Q: The target is a bacterial MOSC domain-containing protein: MSGTITNIFIKSAVGGAMQPVNLAQALANKGLEGDANIGKRRRQVLLIEHETITEWGLAPGTVRENVTVRNLALAGLPEGTRLQVGSAVLEVTGDCAPCEFMDQLAAGLRAKSAGRRGTLCRVVTGGTFAIGELVGLAASVAAAG

The starting antibody Fv, numbered sequentially along each chain, is: VH: QVQLQESGPGLVKPSETLSLTCTVSGFSVSSYRLHWVRQAPGKGLEWLGVILRGEVTHYNTPFTSRLTISVDTSKNQFSLKLSSVTAADTAVYYCARSVRLALDHWGQGTLVTVSS VL: EIVLTQSPDFQSVTPKEKVTITCRASQSILSKLHWYQQKPDQSPKLLIKHATTLESGIPSRFSGSGSGTDFTLTINSLEAEDAATYYCQQYNNFPLTFGQGTKLEIK

A: The structures and binding effects here are all model predictions, so experiments might show something different.

Q: What does heavy-chain Arg100Asp do?

A: It ranks far higher and becomes the working design. In CDR-H3, arginine only rests against target Thr128. Aspartate hydrogen-bonds to target Ser87 and to the side chain and backbone of Thr128, touches Gly127, and pairs backbone to backbone with Gly145. A short hydrogen-bond acceptor seems well suited to these hydroxyl groups.

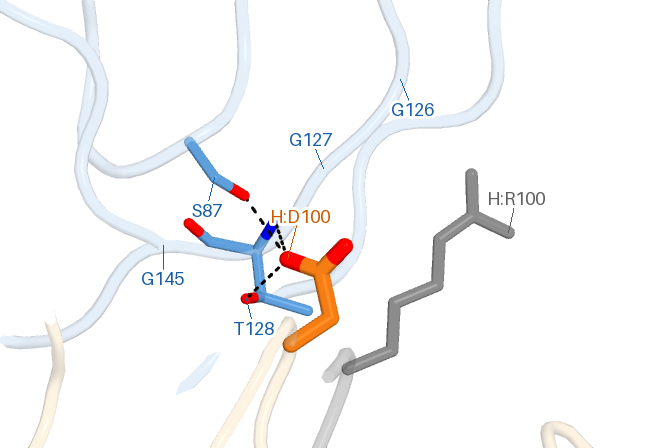
Heavy-chain Arg100Asp, with the old side chain gray, the new one orange, and target residues including Ser87, Thr128 and Gly145 blue. These views use one predicted model apiece and draw its polar contacts as dashes; only those that persist from model to model count as bonds in the text.

Q: And heavy-chain Ser98Asn, in the same loop?

A: That step ranks far lower, so serine stays. Serine only grazes target Gly145, while asparagine hydrogen-bonds to its backbone. The contacts do not explain the drop.

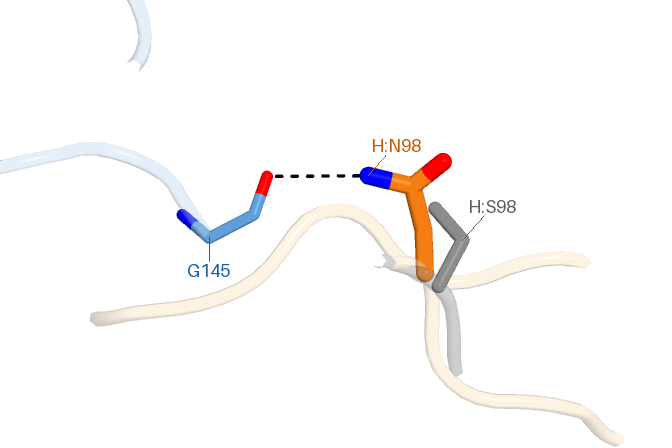
Heavy-chain Ser98Asn beside target Gly145.

Q: How does heavy-chain Arg53Thr + light-chain Tyr91Asn fare?

A: The pair ranks far lower and is dropped. In the working design, Arg53 of CDR-H2 hydrogen-bonds to the target backbone at Ala142 and Ala143, and Tyr91 of CDR-L3 bonds to target Gln25. The variant cannot be placed reliably on the target, so its contacts are unknown, and neither substitution can be blamed alone.

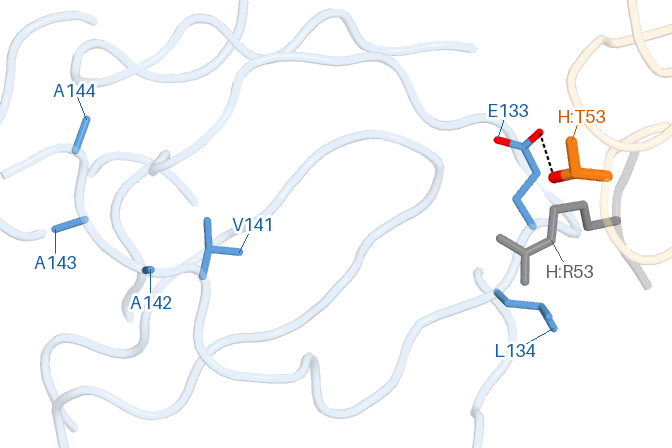
Heavy-chain Arg53Thr with target Glu133, Leu134 and Val141 through Ala144.

Q: What about heavy-chain Gly54Ser?

A: It ranks higher and is carried forward. Glycine at this CDR-H2 position has no lasting contact, whereas serine hydrogen-bonds to the backbone of target Gly132 and lies against Leu134. A small hydroxyl-bearing side chain appears to fit here.

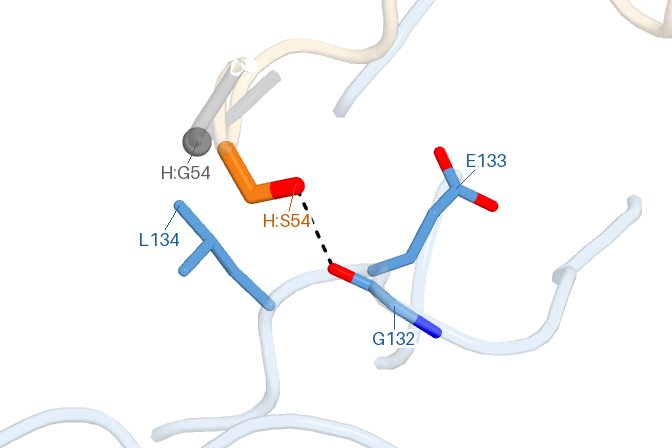
Heavy-chain Gly54Ser near target Gly132, Glu133 and Leu134.

Q: What happens with heavy-chain Leu101Phe + light-chain Lys32Arg?

A: This step ranks higher, and both substitutions join the working design. In CDR-H3, phenylalanine keeps leucine's contact with target Leu23 and also reaches Thr128. In CDR-L1, lysine merely touches target Glu33, while arginine forms a salt bridge with it, bonds to its backbone and meets Ala24. Light-chain Ser31 also gains hydrogen bonds to target Gln25 and Glu33, though light-chain His50 loses its bond to Glu33. Either substitution, or both, could supply the gain.

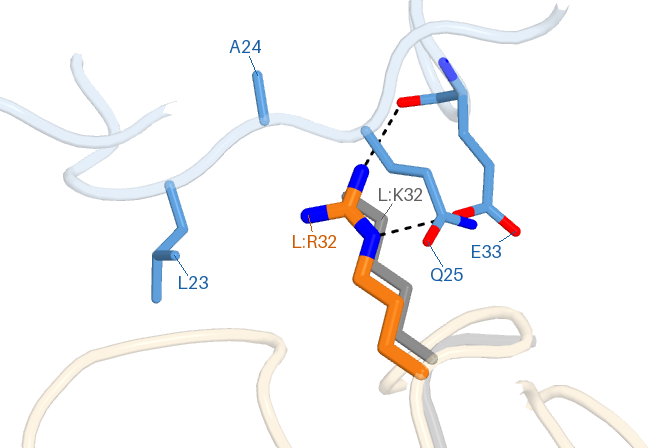
Light-chain Lys32Arg with target Leu23, Ala24, Gln25 and Glu33.

Q: Where does heavy-chain Asp100Phe land?

A: Far lower, so aspartate remains. The ring lies against target Gly127 and Thr128 but cannot reproduce aspartate's hydrogen bonds to Ser87 and Thr128. Nonpolar contact is apparently a poor substitute at this polar spot.

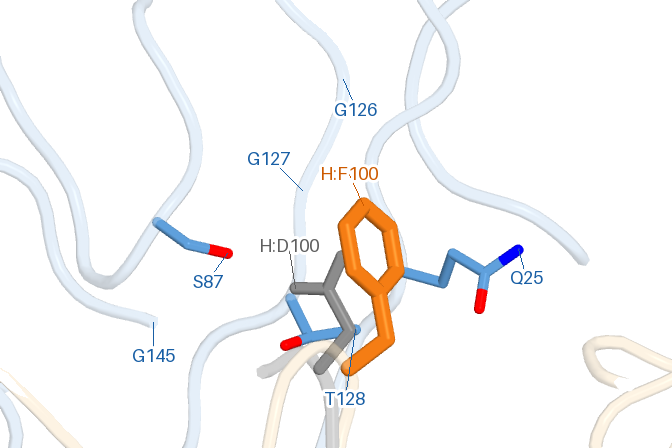
Heavy-chain Asp100Phe near target Ser87, Gly127 and Thr128.

Q: And heavy-chain Ser54Gly + Asp100Arg?

A: The combination ranks far lower and is set aside. Glycine gives up the contacts with target Gly132 and Leu134. Arginine finds a hydrogen bond to target Gln25 and a salt bridge with Glu33, but forfeits the bonds to Ser87 and Thr128. Each substitution undoes an earlier individual gain, so both probably contribute.

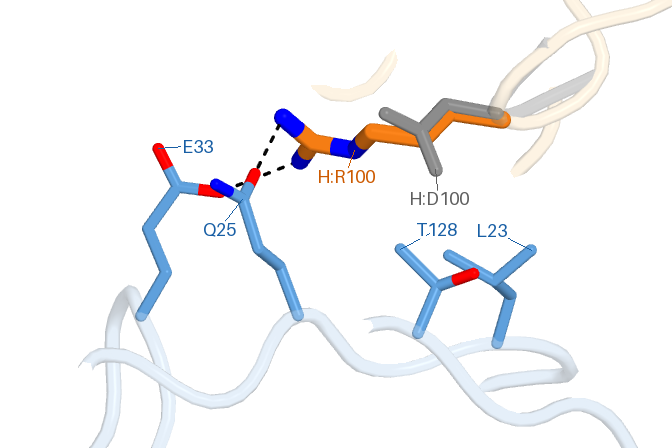
Heavy-chain Asp100Arg, with the old binder overlaid on the new pose, near target Gln25, Glu33 and Thr128.

Q: What does heavy-chain Phe101Pro give?

A: A lower rank, which leaves phenylalanine in place. Proline still touches target Thr128 but no longer Leu23, and neighbouring heavy-chain Asp100 loses a hydrogen bond to Thr128. Proline likely covers too little hydrophobic surface, and its constrained backbone may disturb the loop.

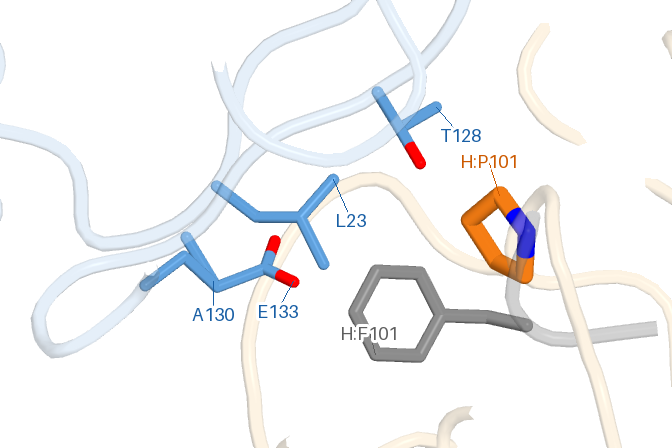
Heavy-chain Phe101Pro with target Leu23, Thr128 and Ala130.

Q: How about heavy-chain Arg33Tyr + Phe101Trp?

A: Together they rank lower, and neither is kept. Arg33 in CDR-H1 forms a salt bridge with target Glu133 and hydrogen-bonds to Thr128 and Gly145; tyrosine touches and bonds only to Glu133. Tryptophan retains phenylalanine's contacts and adds target Ala130. The lost arginine network is a plausible cause, but this step cannot separate the two.

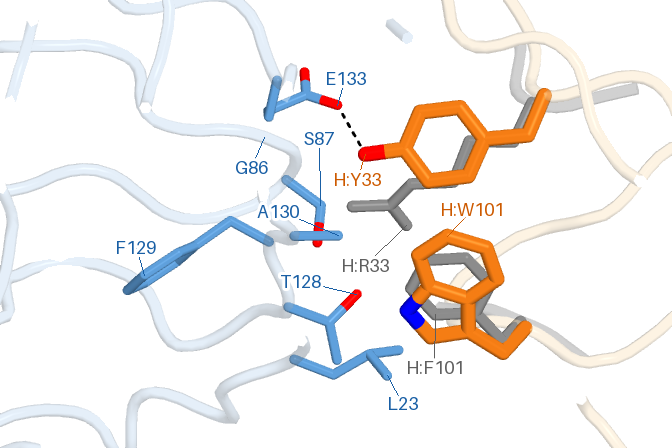
Heavy-chain Arg33Tyr + Phe101Trp among target Leu23, Thr128, Ala130 and Glu133.

Q: What comes of heavy-chain Ser54Ile + light-chain Arg32Gln?

A: This variant ranks lower and is not adopted. Isoleucine holds neither of serine's contacts with target Gly132 and Leu134. Glutamine still hydrogen-bonds to target Glu33 but, being neutral, cannot form the salt bridge. Either loss could matter.

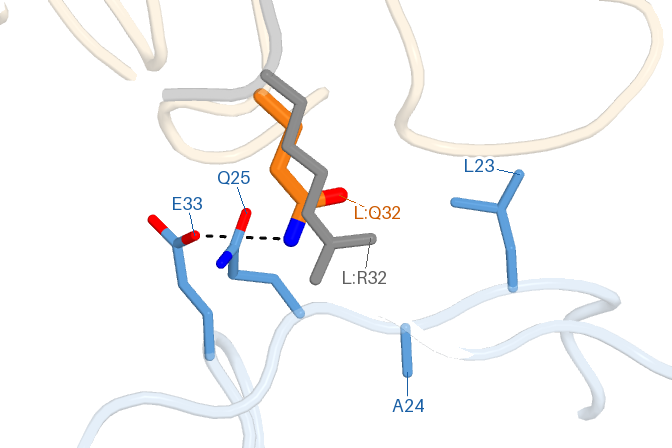
Light-chain Arg32Gln beside target Ala24, Gln25 and Glu33.

Q: And light-chain Asn93His?

A: It ranks about the same, so the working design stands. Asparagine in CDR-L3 hydrogen-bonds to target Asn22, while histidine only brushes Asn22 and Leu23. Light-chain Phe94 picks up a backbone hydrogen bond to target Asn22, which may compensate.

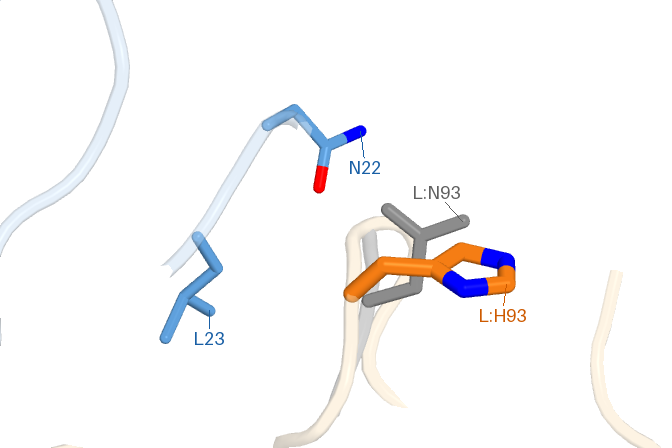
Light-chain Asn93His next to target Asn22 and Leu23.

Q: How does heavy-chain His58Val + Asp100Lys compare?

A: It ranks far lower and is discarded. Valine in CDR-H2 loses histidine's hydrogen bond to the backbone of target Ile131. Lysine touches target Thr128 without aspartate's bonds. The binder also shifts, and light-chain Ser31 loses its bonds to target Gln25 and Glu33. The result fits the other replacements of heavy-chain Asp100, though valine may share the blame.

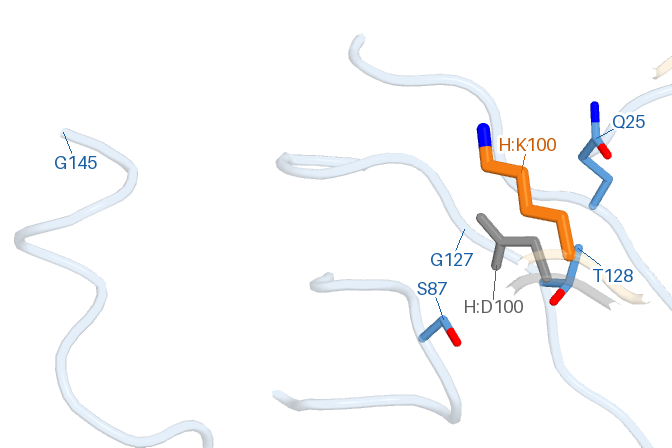
Heavy-chain Asp100Lys near target Ser87, Gly127 and Thr128.

Q: What is the effect of heavy-chain Tyr32Leu?

A: The rank is essentially unchanged, and tyrosine stays. This CDR-H1 ring leans on target Ala144, whereas leucine has no consistent partner. That contact seems to count for little.

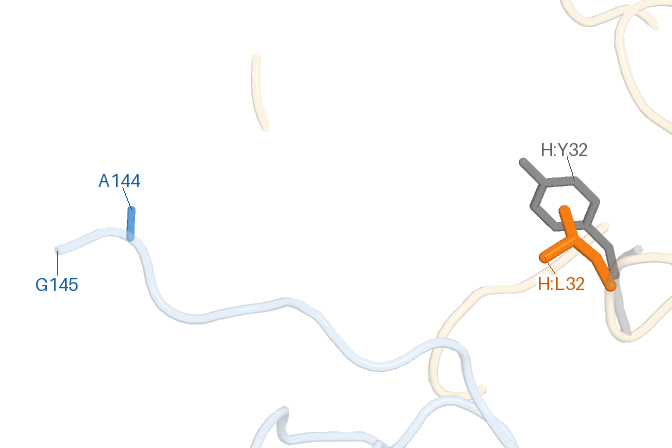
Heavy-chain Tyr32Leu with target Ala144 and Gly145.

Q: What about heavy-chain Val56Ser + light-chain Asn93Leu?

A: They rank about level with the working design and are not carried forward. Serine in CDR-H2 sits against target Gly132 as valine does. Leucine trades the hydrogen bond to target Asn22 for contact with Val21, and light-chain Phe94 again bonds to target Asn22. Both positions look tolerant, unless opposing effects cancel.

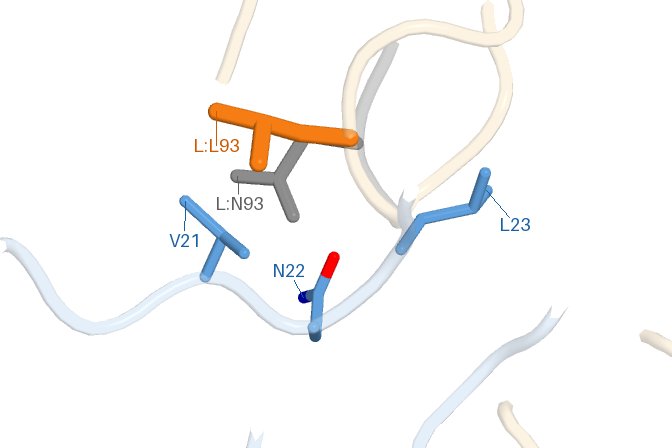
Light-chain Asn93Leu beside target Val21, Asn22 and Leu23.

Q: How does light-chain Arg32Trp do?

A: Tryptophan ranks lower, so arginine is retained. The large ring spreads over target Leu23, Ala24 and Gln25 and hydrogen-bonds to Glu33, but the salt bridge disappears, along with some bonds from light-chain Ser31. Broader contact apparently does not make up for these polar interactions.

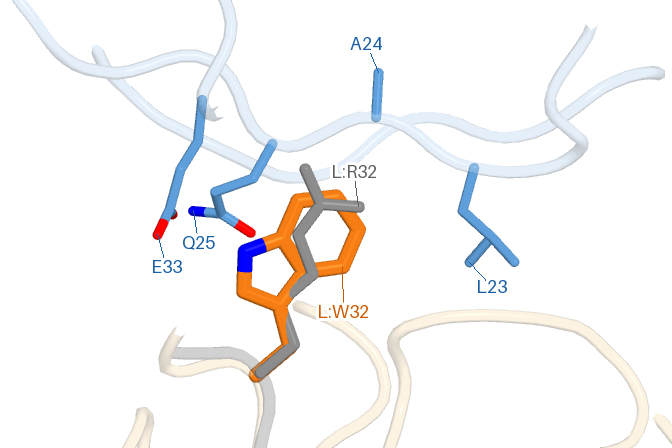
Light-chain Arg32Trp with target Leu23, Ala24, Gln25 and Glu33.

Q: And heavy-chain Arg33Tyr by itself?

A: Alone it also ranks lower and is left out. Tyrosine hydrogen-bonds to target Glu133 and touches Ala144, but lacks arginine's salt bridge and its bonds to Thr128 and Gly145. This substitution could therefore account for the earlier drop alongside heavy-chain Phe101Trp.

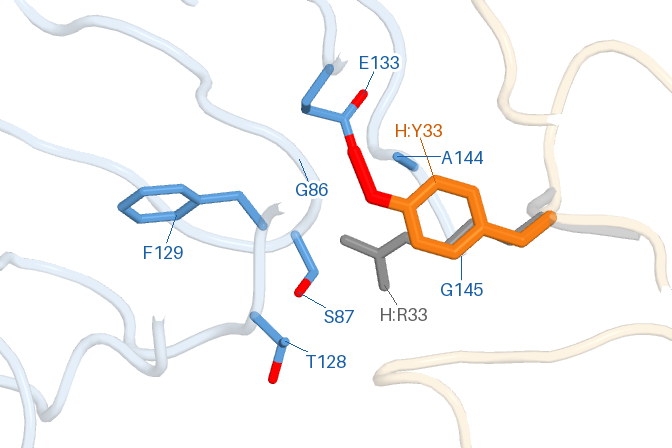
Heavy-chain Arg33Tyr among target Thr128, Glu133, Ala144 and Gly145.

Q: Where does heavy-chain Ser54Val rank?

A: Lower, and serine stays. Like glycine and isoleucine, valine makes no stable contact, losing the bond to target Gly132 and the contact with Leu134. Since both smaller and bulkier residues trail serine, its hydroxyl is the likely advantage.

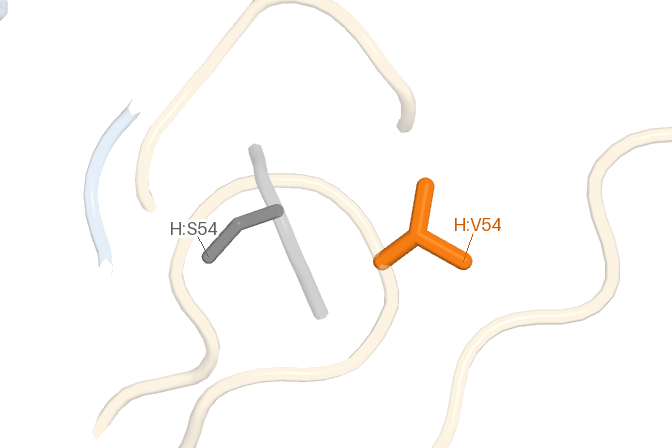
Heavy-chain Ser54Val, with the old binder overlaid on the new pose and no target residue near enough to draw.

Q: Which design ranks highest overall?

A: The one carrying heavy-chain Gly54Ser + Arg100Asp + Leu101Phe and light-chain Lys32Arg. It ranks far higher than the start, and its interface is predicted with confidence.

Its sequence is: VH: QVQLQESGPGLVKPSETLSLTCTVSGFSVSSYRLHWVRQAPGKGLEWLGVILRSEVTHYNTPFTSRLTISVDTSKNQFSLKLSSVTAADTAVYYCARSVDFALDHWGQGTLVTVSS VL: EIVLTQSPDFQSVTPKEKVTITCRASQSILSRLHWYQQKPDQSPKLLIKHATTLESGIPSRFSGSGSGTDFTLTINSLEAEDAATYYCQQYNNFPLTFGQGTKLEIK

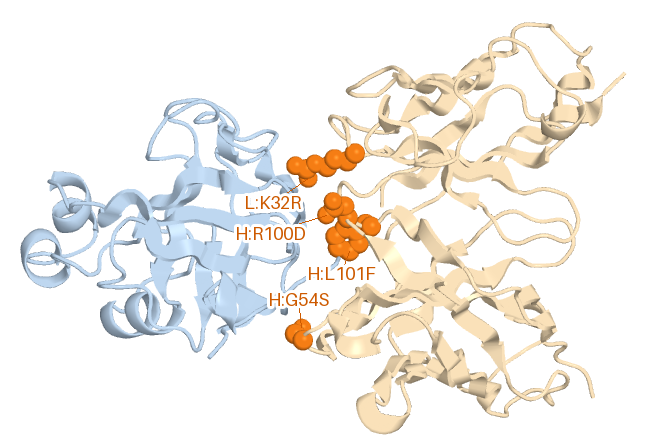
The whole final complex, with the target pale blue, the binder pale orange and side chains that differ from the start as orange spheres.

Q: What does this target want from a binder?

A: The predictions most clearly favor aspartate at heavy-chain 100, bonded to target Ser87 and Thr128. They also favor arginine at heavy-chain 33 and light-chain 32, paired with target Glu133 and Glu33 respectively, serine at heavy-chain 54 for the backbone of target Gly132, and a sizeable hydrophobic side chain at heavy-chain 101 against target Leu23.

They disfavor bulky or positive residues at heavy-chain 100, neutral aromatics replacing either arginine, branched nonpolar residues at heavy-chain 54, proline at heavy-chain 101 and asparagine at heavy-chain 98. Heavy-chain Arg53 and His58 and light-chain Tyr91 seem worth keeping, though that evidence comes only from paired substitutions. Heavy-chain 32 and 56 and light-chain 93 appear more forgiving. Overall, predicted binding seems to benefit more from well-placed polar groups than from simply touching more of the target.